The target is a nucleotidyltransferase domain-containing protein from the bacterium Geosporobacter subterraneus; the sequence used may be one domain of it. Such enzymes transfer a nucleotide onto another molecule.

Target sequence: MMNNSENKPISKELNQYQTIPLIIDVIIKQVDPQKIILFGSCAKRYISKNSDIDLCVVIDEIQSPKHKRKMKISLLEKLLQITEHEVDILICSKEEWEKNHKDKSTFIGKIAGEGELIYGR

The binder is a nanobody, a single antibody domain that meets its target mainly through three loops, CDR1, CDR2 and CDR3. Residues are numbered sequentially along each chain, not by an antibody scheme.

Starting binder: QVQLQESGGGLVQAGGSLRLSCAASGNTSSIAFMGWYRQAPGKEREFVAGIIYQLTIYADSVKGRFTISRDNAKNTVYLQMNSLKPEDTAVYYCAAVDASTRKDYWGQGTQVTVSS

Here is the predicted structure of the unmutated complex.
Amino acid sequence: MMNNSENKPISKELNQYQTIPLIIDVIIKQVDPQKIILFGSCAKRYISKNSDIDLCVVIDEIQSPKHKRKMKISLLEKLLQITEHEVDILICSKEEWEKNHKDKSTFIGKIAGEGELIYGR
Amino acid sequence: QVQLQESGGGLVQAGGSLRLSCAASGNTSSIAFMGWYRQAPGKEREFVAGIIYQLTIYADSVKGRFTISRDNAKNTVYLQMNSLKPEDTAVYYCAAVDASTRKDYWGQGTQVTVSS
């Protein structure tokens, strides 16, 4: 007897919590990040069925803006295979994070203050 | 395959405490979520608490009263439920998500009954 979960909708309450772990796994395997921060509406712990999934991915080094863009596009292409939710990914280097995470006037600083650490090595 | 076994449910008076356990067995190396849902009679199943990698998440109705923790060596998640209220009465289900297979798993449920 086959449980064809690929064809059945998941409970709305479980859907987001099932999806986020899968997204994090893809990111870990693709870019080996130093940390991943969940921010935006999902980080406020009340995940609605229409919420975007907003992630900040801190990596050890970014070699160029072009390489960063290619990395983001590759991640988003893979994530389209596992979720219909909109996933927004901000990629920054460890250096950018350390420089800005205490400065609330920066986007990184807002993420550090409002977000939740979901993965760190 | 992953199997989940809940334990620790029971009858308790309002204001009391219970600790639920959920032990995962089988191929558990890729489990990226473990958590608790509950379902009261005639109601939809609702999220209670969970652990996604290093992040703990709680439903608003239980925040400050319930604490989720995980023992990775035993592949077991715990739900410490304090200051219990009659509205916490439900069957509590353990759930897990295997990131490698992208499948979810459920336990059989354990009854929690809070009398006034």

The site on the target combines a helical stretch around Tyr17, Pro21, Leu22 and Asp25 with an edge strand running through Glu116, Ile118 and Tyr119. It is largely greasy, with charged residues around it. In the starting model, the binder's CDR2 lies against both parts, and its CDR3 sits over the helical side near Gln18 and Leu22. No binding has been measured: every structure and every outcome here comes from computation. Each step tries mutations on the parent, meaning the best design so far.

What happens when L55F and D98A are made together? The binder's Leu55, in CDR2, packs against target Glu116 and Ile118, while Asp98, in CDR3, only lightly meets target Leu22.

Result: The pair is predicted to be strongly damaging, and the parent stays. The model no longer settles on a dependable placement, so there are no new contacts to read. Phenylalanine is bulkier than leucine and may fit poorly, but D98A could share the blame.

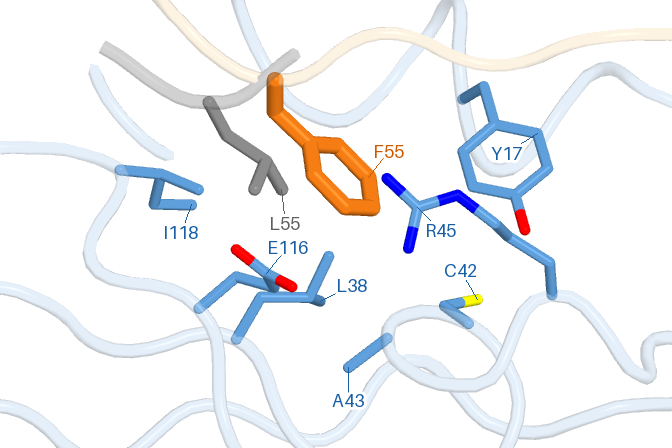
L55F in close-up, with the old side chain gray, the new one orange, and target residues including Leu38, Glu116 and Ile118 blue. In every panel, a dashed line is a polar contact in that particular model; a bond that most other predictions lack is treated as absent in the text.

What do Y53F and R102K do? Binder Tyr53, in CDR2, lies against target Pro21, Ile24, Ile28 and Tyr119. Binder Arg102, in CDR3, rests on target Leu22 and Ile82.

Result: This version ranks far worse than the parent and is dropped. Both changes look conservative, yet the predicted complex loses its definition. Y53F removes only a hydroxyl group, so that polar group may matter, though the step cannot separate it from R102K.

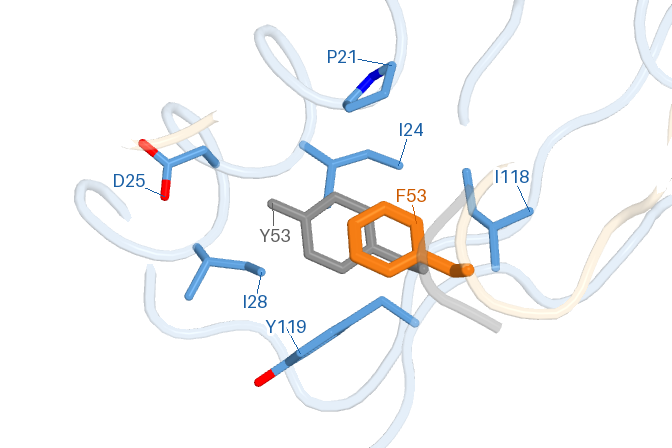
Y53F in close-up, with target residues including Pro21, Ile24, Ile28 and Tyr119.

Can Leu55 and Arg102 both become isoleucine, as L55I/R102I? In the parent, Leu55 still covers target Glu116 and Ile118, and Arg102 still lies along Leu22 and Ile82.

Result: Binding is predicted to weaken greatly, and neither mutation is kept. Again no reliable arrangement emerges. L55I preserves greasiness but changes shape, whereas R102I removes a positive charge; which one costs more is unknown.

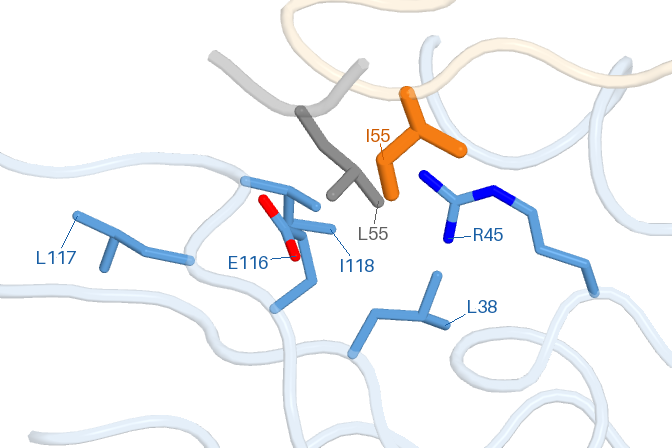
L55I in close-up, with target residues including Leu38, Glu116, Leu117 and Ile118.

How does CDR2 respond to Y53T and I57R? Tyr53 has the contacts described above, and binder Ile57 packs on target Tyr17.

Result: By the score, the double mutant is far inferior, so the parent remains. The model cannot place it with confidence. Threonine lacks tyrosine's aromatic ring, and arginine brings charge to a greasy position, so either could plausibly contribute.

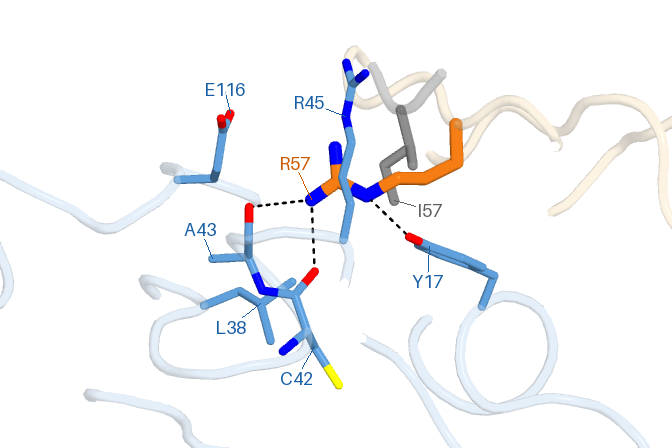
I57R in close-up, with target residues including Tyr17, Arg45 and Glu116.

What follows from Q54I and D104Y? Binder Gln54, in CDR2, pairs backbone to backbone with target Ile118, packs on Tyr119 and Gly120, and hydrogen-bonds to the backbone of Gly120. Binder Asp104, in CDR3, hydrogen-bonds to target Gln18.

Result: The pair is predicted to be advantageous, and both mutations carry forward into a new parent. Ile54 packs on target Leu117 and Ile118 and keeps the backbone pairing; Tyr104 packs on Gln18. Two polar contacts give way to broader, greasier ones, which probably suits this surface, though the gain belongs to the pair.

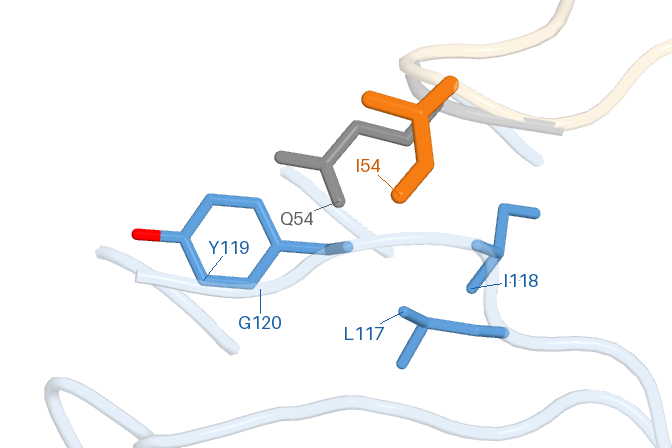
Q54I in close-up, with target residues Leu117, Ile118, Tyr119 and Gly120.

Do A59F and Y105H change the picture? Binder Ala59, in CDR2, has no steady contact with the target, and Tyr105, in CDR3, touches target Glu6 only lightly.

Result: This binder ranks worse, so the parent is unchanged. Neither Phe59 nor His105 finds a steady partner. Nearby, Ile54 gains Tyr119 and the binder's Trp106 gains Gln18, but Ile52 loses Ile20 and Tyr53 loses Ile118. The mixed contacts do not settle the cause.

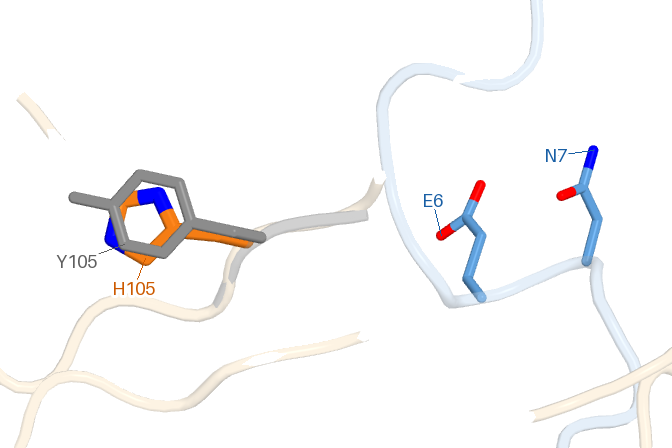
Y105H in close-up, with target residues Glu6 and Asn7.

What if neighbors Ile54 and Leu55 change together, as I54W/L55N? Ile54 packs on target Leu117 and Ile118 and pairs with Ile118 through the backbone; Leu55 packs on Glu116 and Ile118.

Result: It is expected to be a much weaker binder, and the parent holds. The model gives no trustworthy pose. Asn55 puts a polar group where a greasy one sat, and Trp54 is far larger than isoleucine; the step does not tell them apart.

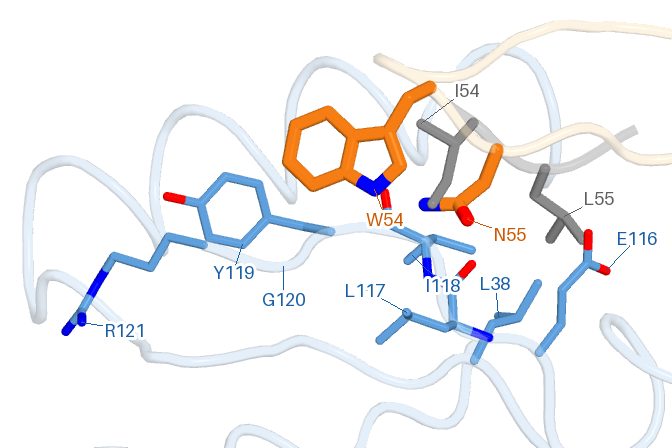
L55N and I54W in close-up, with target residues including Glu116, Leu117, Ile118 and Tyr119.

And L55S with Y105R? Leu55 holds the same strand contacts, and Tyr105 still has only its light touch on target Glu6.

Result: The change is predicted to be severely damaging and is not carried on. The complex is again poorly defined. Serine is small and polar, so losing leucine's greasy surface is a likely factor, with the effect of Y105R left open.

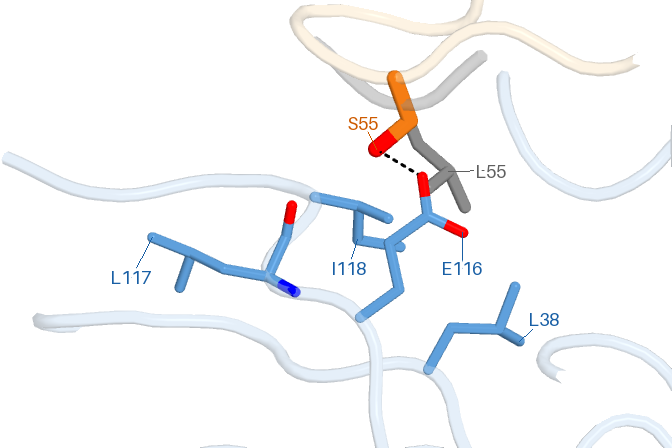
L55S in close-up, with target residues Leu38, Glu116, Leu117 and Ile118.

What do I52L and I54Q do to the center of CDR2? Binder Ile52 packs on target Ile20, Pro21 and Ile118. Ile54 packs on Leu117 and Ile118 and keeps its backbone pairing.

Result: The new version is inferior by the score, and the parent stays. Leu52 keeps Ile20 and Pro21 but loses Ile118, while Gln54 has no steady contact at all. Binder Thr56 gains a hydrogen bond to target Arg45, but Tyr53 loses Pro21 and Ile28. Less greasy contact is a reasonable explanation.

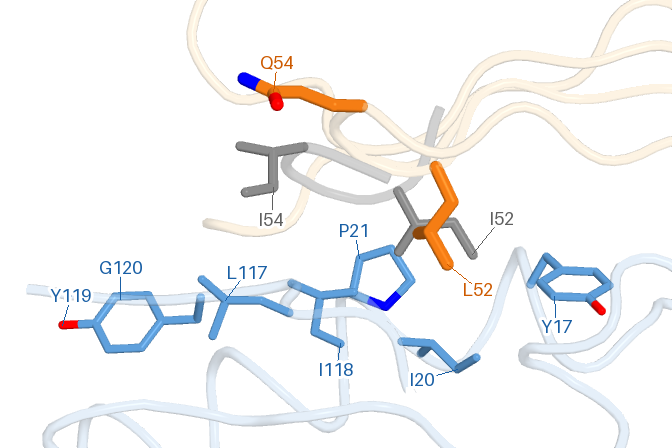
I52L and I54Q in close-up, with target residues including Ile20, Pro21, Leu117 and Ile118.

Does phenylalanine fare differently at two places at once, in L55F/Y105F? Leu55 packs on target Glu116 and Ile118; Tyr105 lightly meets Glu6.

Result: Binding is predicted to weaken greatly, so the parent is retained. Yet Phe55 packs on Leu38 as well as Glu116 and Ile118, and Phe105 reaches Ser5. The only listed loss is Tyr53's contact with Ile118. These contacts do not explain so large a drop.

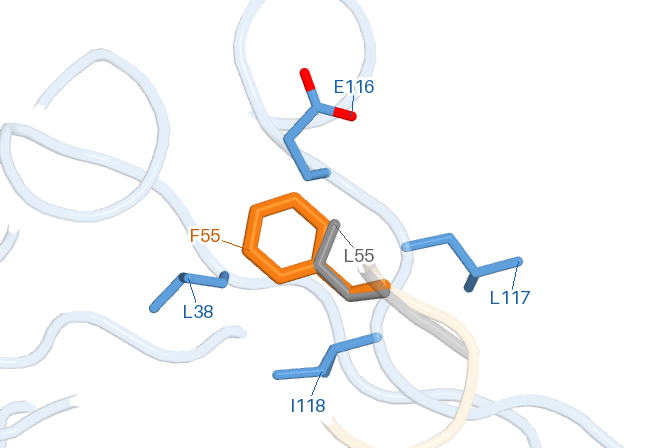
L55F in close-up, with target residues Leu38, Glu116, Leu117 and Ile118.

What comes of Y58F and S100D? Binder Tyr58, in CDR2, has no steady target contact, and Ser100, in CDR3, only grazes target Lys29.

Result: This design ranks worse and goes no further. Asp100 forms a salt bridge with target Lys29 but also sits close to the like-charged Asp25, which may offset the benefit. Phe58 lightly meets target Arg45. Binder Trp106 gains Ile10 and a backbone pairing with Ser5, while Val97 loses Pro21.

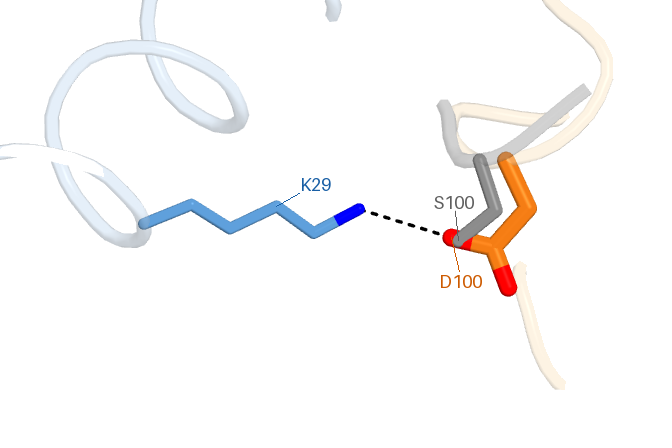
S100D in close-up, with target residue Lys29.

How do L55H and A99I act together? Leu55 packs on target Glu116 and Ile118, and binder Ala99, in CDR3, packs on Asp25.

Result: The pair is predicted to be damaging, and the parent remains. His55 hydrogen-bonds to the backbone of Leu117 and packs on Leu117 and Ile118; Ile99 spreads over Pro21, Leu22 and Asp25. However, Ile54 loses its backbone pairing with Ile118 and its contact with Leu117. That disruption beside the polar histidine may outweigh the gains.

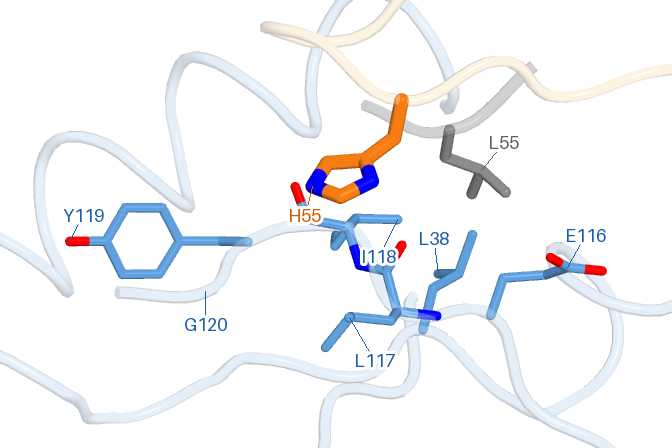
L55H in close-up, with target residues including Glu116, Leu117 and Ile118.

What about Y58L and A99V? Tyr58 still has no steady target contact, and Ala99 packs only on target Asp25.

Result: The double mutant is superior by the score, and both mutations join the new parent. Val99 now packs on Pro21, Leu22 and Asp25, and Ile54 also reaches Tyr119. Leu58 still lacks a steady contact. A larger greasy side chain at 99 is a plausible source of the gain, but Y58L is not ruled out.

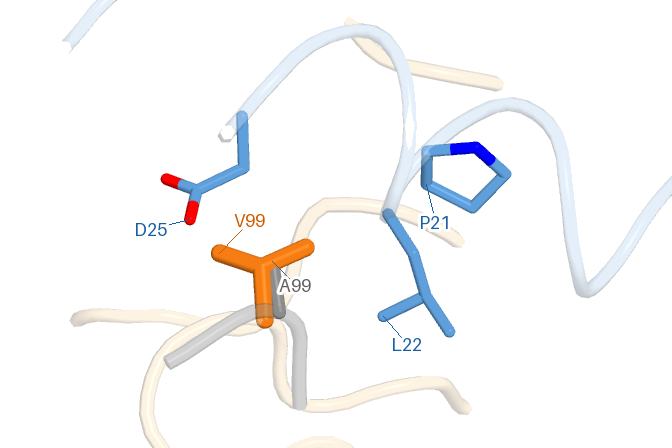
A99V in close-up, with target residues Pro21, Leu22 and Asp25.

Where do I57W and L58Q lead? Ile57 packs on target Tyr17, and Leu58 has no steady contact.

Result: It ranks far worse, so the parent is kept. Trp57 touches more of the target, namely Tyr17, Ile20, Arg45 and Ile47, while Gln58 touches nothing steadily. Tyr53 loses its hydrogen bond to the backbone of Pro21, and Ile54 loses Tyr119. Tryptophan's bulk may disturb its neighbors.

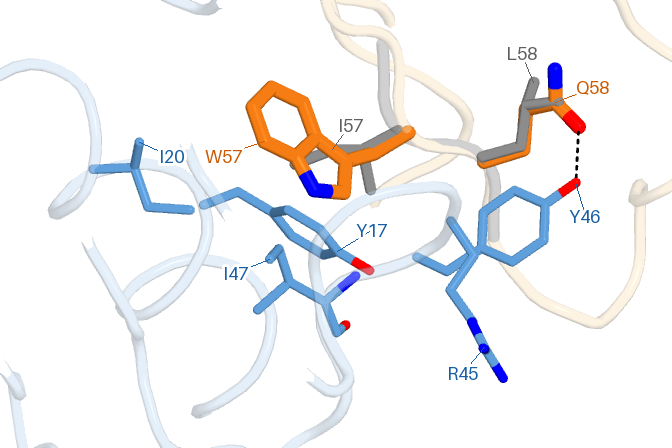
I57W and L58Q in close-up, the old binder laid onto the new pose, with target residues including Tyr17, Ile20, Arg45 and Ile47.

What do Y53D and R102Y change? In this parent, Tyr53 hydrogen-bonds to the backbone of target Pro21 and packs on Pro21, Ile24, Ile28, Ile118 and Tyr119. Arg102 packs on Leu22.

Result: The outcome is predicted to be strongly damaging, and neither mutation survives. The model finds no convincing placement. Aspartate puts a negative charge among mostly greasy neighbors, a likely problem, although R102Y also removes a positive charge.

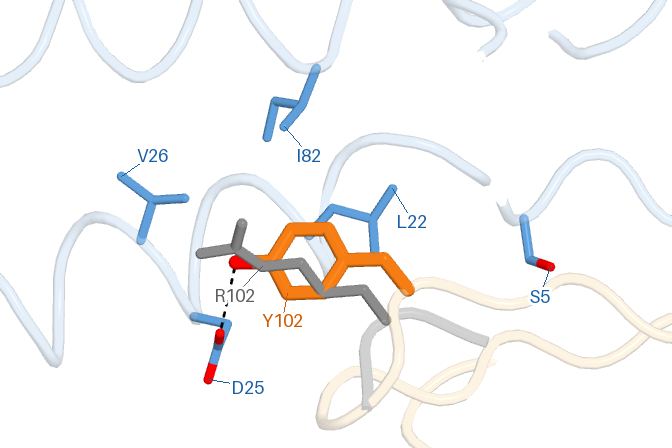
R102Y in close-up, with target residues including Leu22, Asp25 and Ile82.

Can I54N and V99H be accommodated? Ile54 packs on target Leu117, Ile118 and Tyr119 and keeps its backbone pairing with Ile118; Val99 packs on Pro21, Leu22 and Asp25.

Result: The mutant is expected to be a far weaker binder, so the parent stands. Its position on the target becomes uncertain. Both mutations swap a greasy side chain for a more polar one, which probably suits these contacts badly.

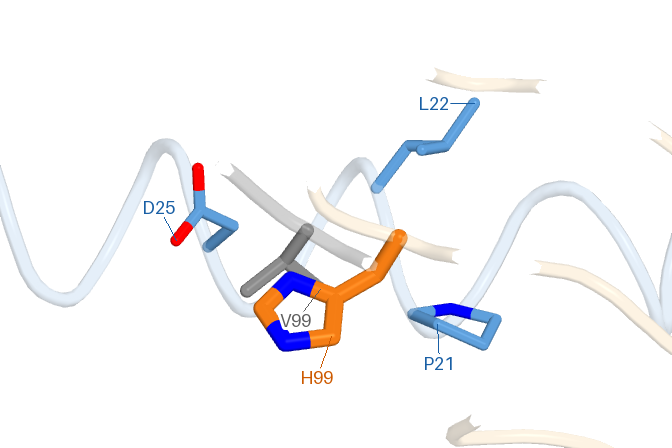
V99H in close-up, with target residues Pro21, Leu22 and Asp25.

What happens with F33A and A59W? Binder Phe33, in CDR1, packs on target Pro21, while Ala59 has no steady contact.

Result: The combination is predicted to strengthen binding, and both mutations enter the new parent. Trp59 packs on target Tyr17, Arg45 and Ile47, and the smaller Ala33 still meets Pro21. Binder Tyr37 gains a hydrogen bond to Asn15, and Tyr104 gains Glu13 and Leu22, though Ile52 loses Ile20. Trp59's large new contact area likely helps.

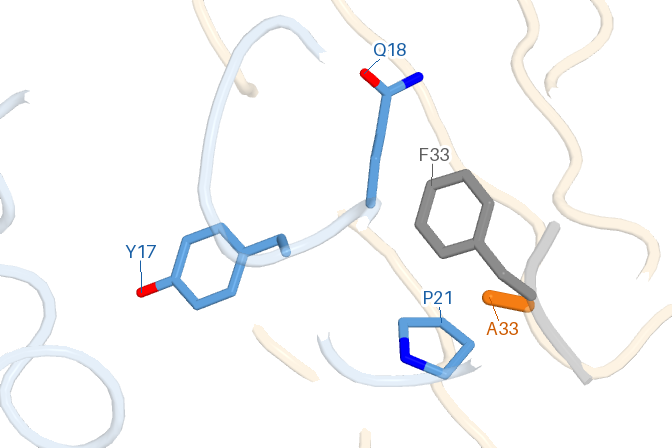
F33A in close-up, with target residues Tyr17, Gln18 and Pro21.

What do V97Y and R102N do in CDR3? Binder Val97 packs on target Gln18, Pro21 and Leu22; Arg102 packs on Leu22 and Ile82.

Result: This step ranks far worse, and the parent is unchanged. The binder shifts on the target. Tyr97 keeps Pro21 and Leu22 but not Gln18, and Asn102 only skims Asp25 and Lys29. Tyr104 gains a hydrogen bond to the backbone of Gln18, but Tyr37 loses Leu14 and Asn15. Tyrosine's extra size may force the shift, with R102N a possible contributor.

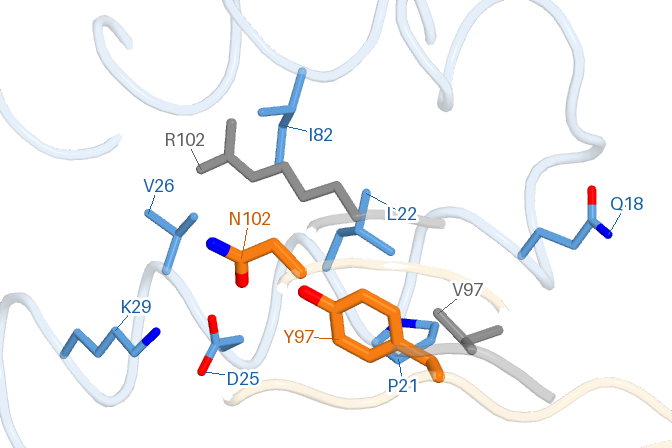
V97Y and R102N in close-up, with target residues including Gln18, Pro21, Leu22 and Ile82.

Does V97W fare any differently, paired with Y105N? Val97 has the same three partners, and Tyr105 has no steady contact in this parent.

Result: The pair is predicted to be severely damaging and is set aside. The pose moves again: Trp97 keeps Pro21 and Leu22 but loses Gln18, and Tyr37 loses Leu14, Asn15 and Gln18. Asn105 makes no steady contact. Crowding by the large ring is a fair inference, not a proven cause.

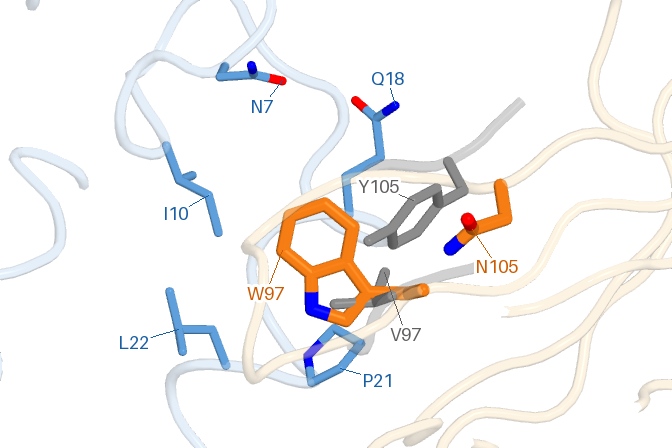
V97W and Y105N in close-up, with target residues including Gln18, Pro21 and Leu22.

Which design is best overall? It is the parent carrying F33A, Q54I, Y58L, A59W, A99V and D104Y, predicted to be a much stronger binder than the start.

Final binder: QVQLQESGGGLVQAGGSLRLSCAASGNTSSIAAMGWYRQAPGKEREFVAGIIYILTILWDSVKGRFTISRDNAKNTVYLQMNSLKPEDTAVYYCAAVDVSTRKYYWGQGTQVTVSS

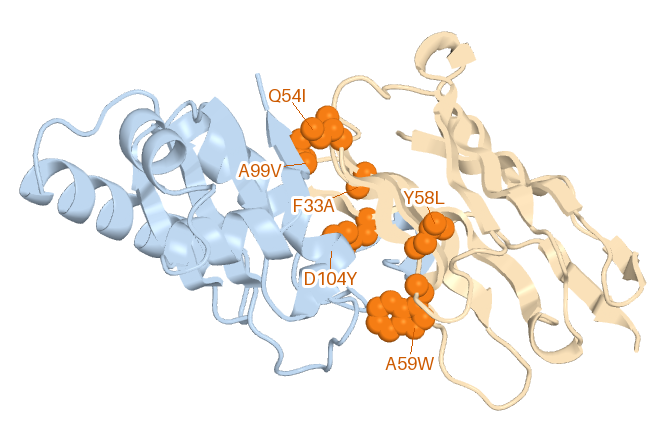
The whole final complex, with the target pale blue, the binder pale orange, and side chains that differ from the start shown as orange spheres.

What, then, does this target want from a binder? Every step changes two residues, so these lessons describe what the predictions favor, not proven effects of single mutations.

Along the target's edge strand, they favor greasy side chains of moderate size. Leu55 covers Glu116 and Ile118, and all its tested replacements (Phe, Ile, Asn, Ser and His) sit in designs that rank worse. Ile54 belongs to a winning pair, while Trp, Gln and Asn there appear in losing ones. Ile52 bridges strand and helix, and its one replacement, Leu, also comes in a losing pair.

On the helical side, Tyr53 looks best left alone: Phe, Thr and Asp all accompany large drops. Ile57 suits Tyr17 better than Arg or Trp appears to. Trp59 adds broad contact with Tyr17, Arg45 and Ile47, although Phe59 does not help in an earlier background.

In CDR3, compact Val97 and Val99 fit against Pro21 and Leu22. Large aromatics at 97 and histidine at 99 are best avoided; isoleucine at 99 is unresolved, because it is tested only beside L55H. Arg102 should stay, since Lys, Ile, Tyr and Asn all coincide with large losses. Tyr104 offers an aromatic surface to Gln18 and its neighbors. An acid at 100 risks repulsion from Asp25, even with Lys29 nearby.

The broader caution is that more contacts do not guarantee a better prediction: Phe55 and Trp57 both gain contacts in designs that rank far worse.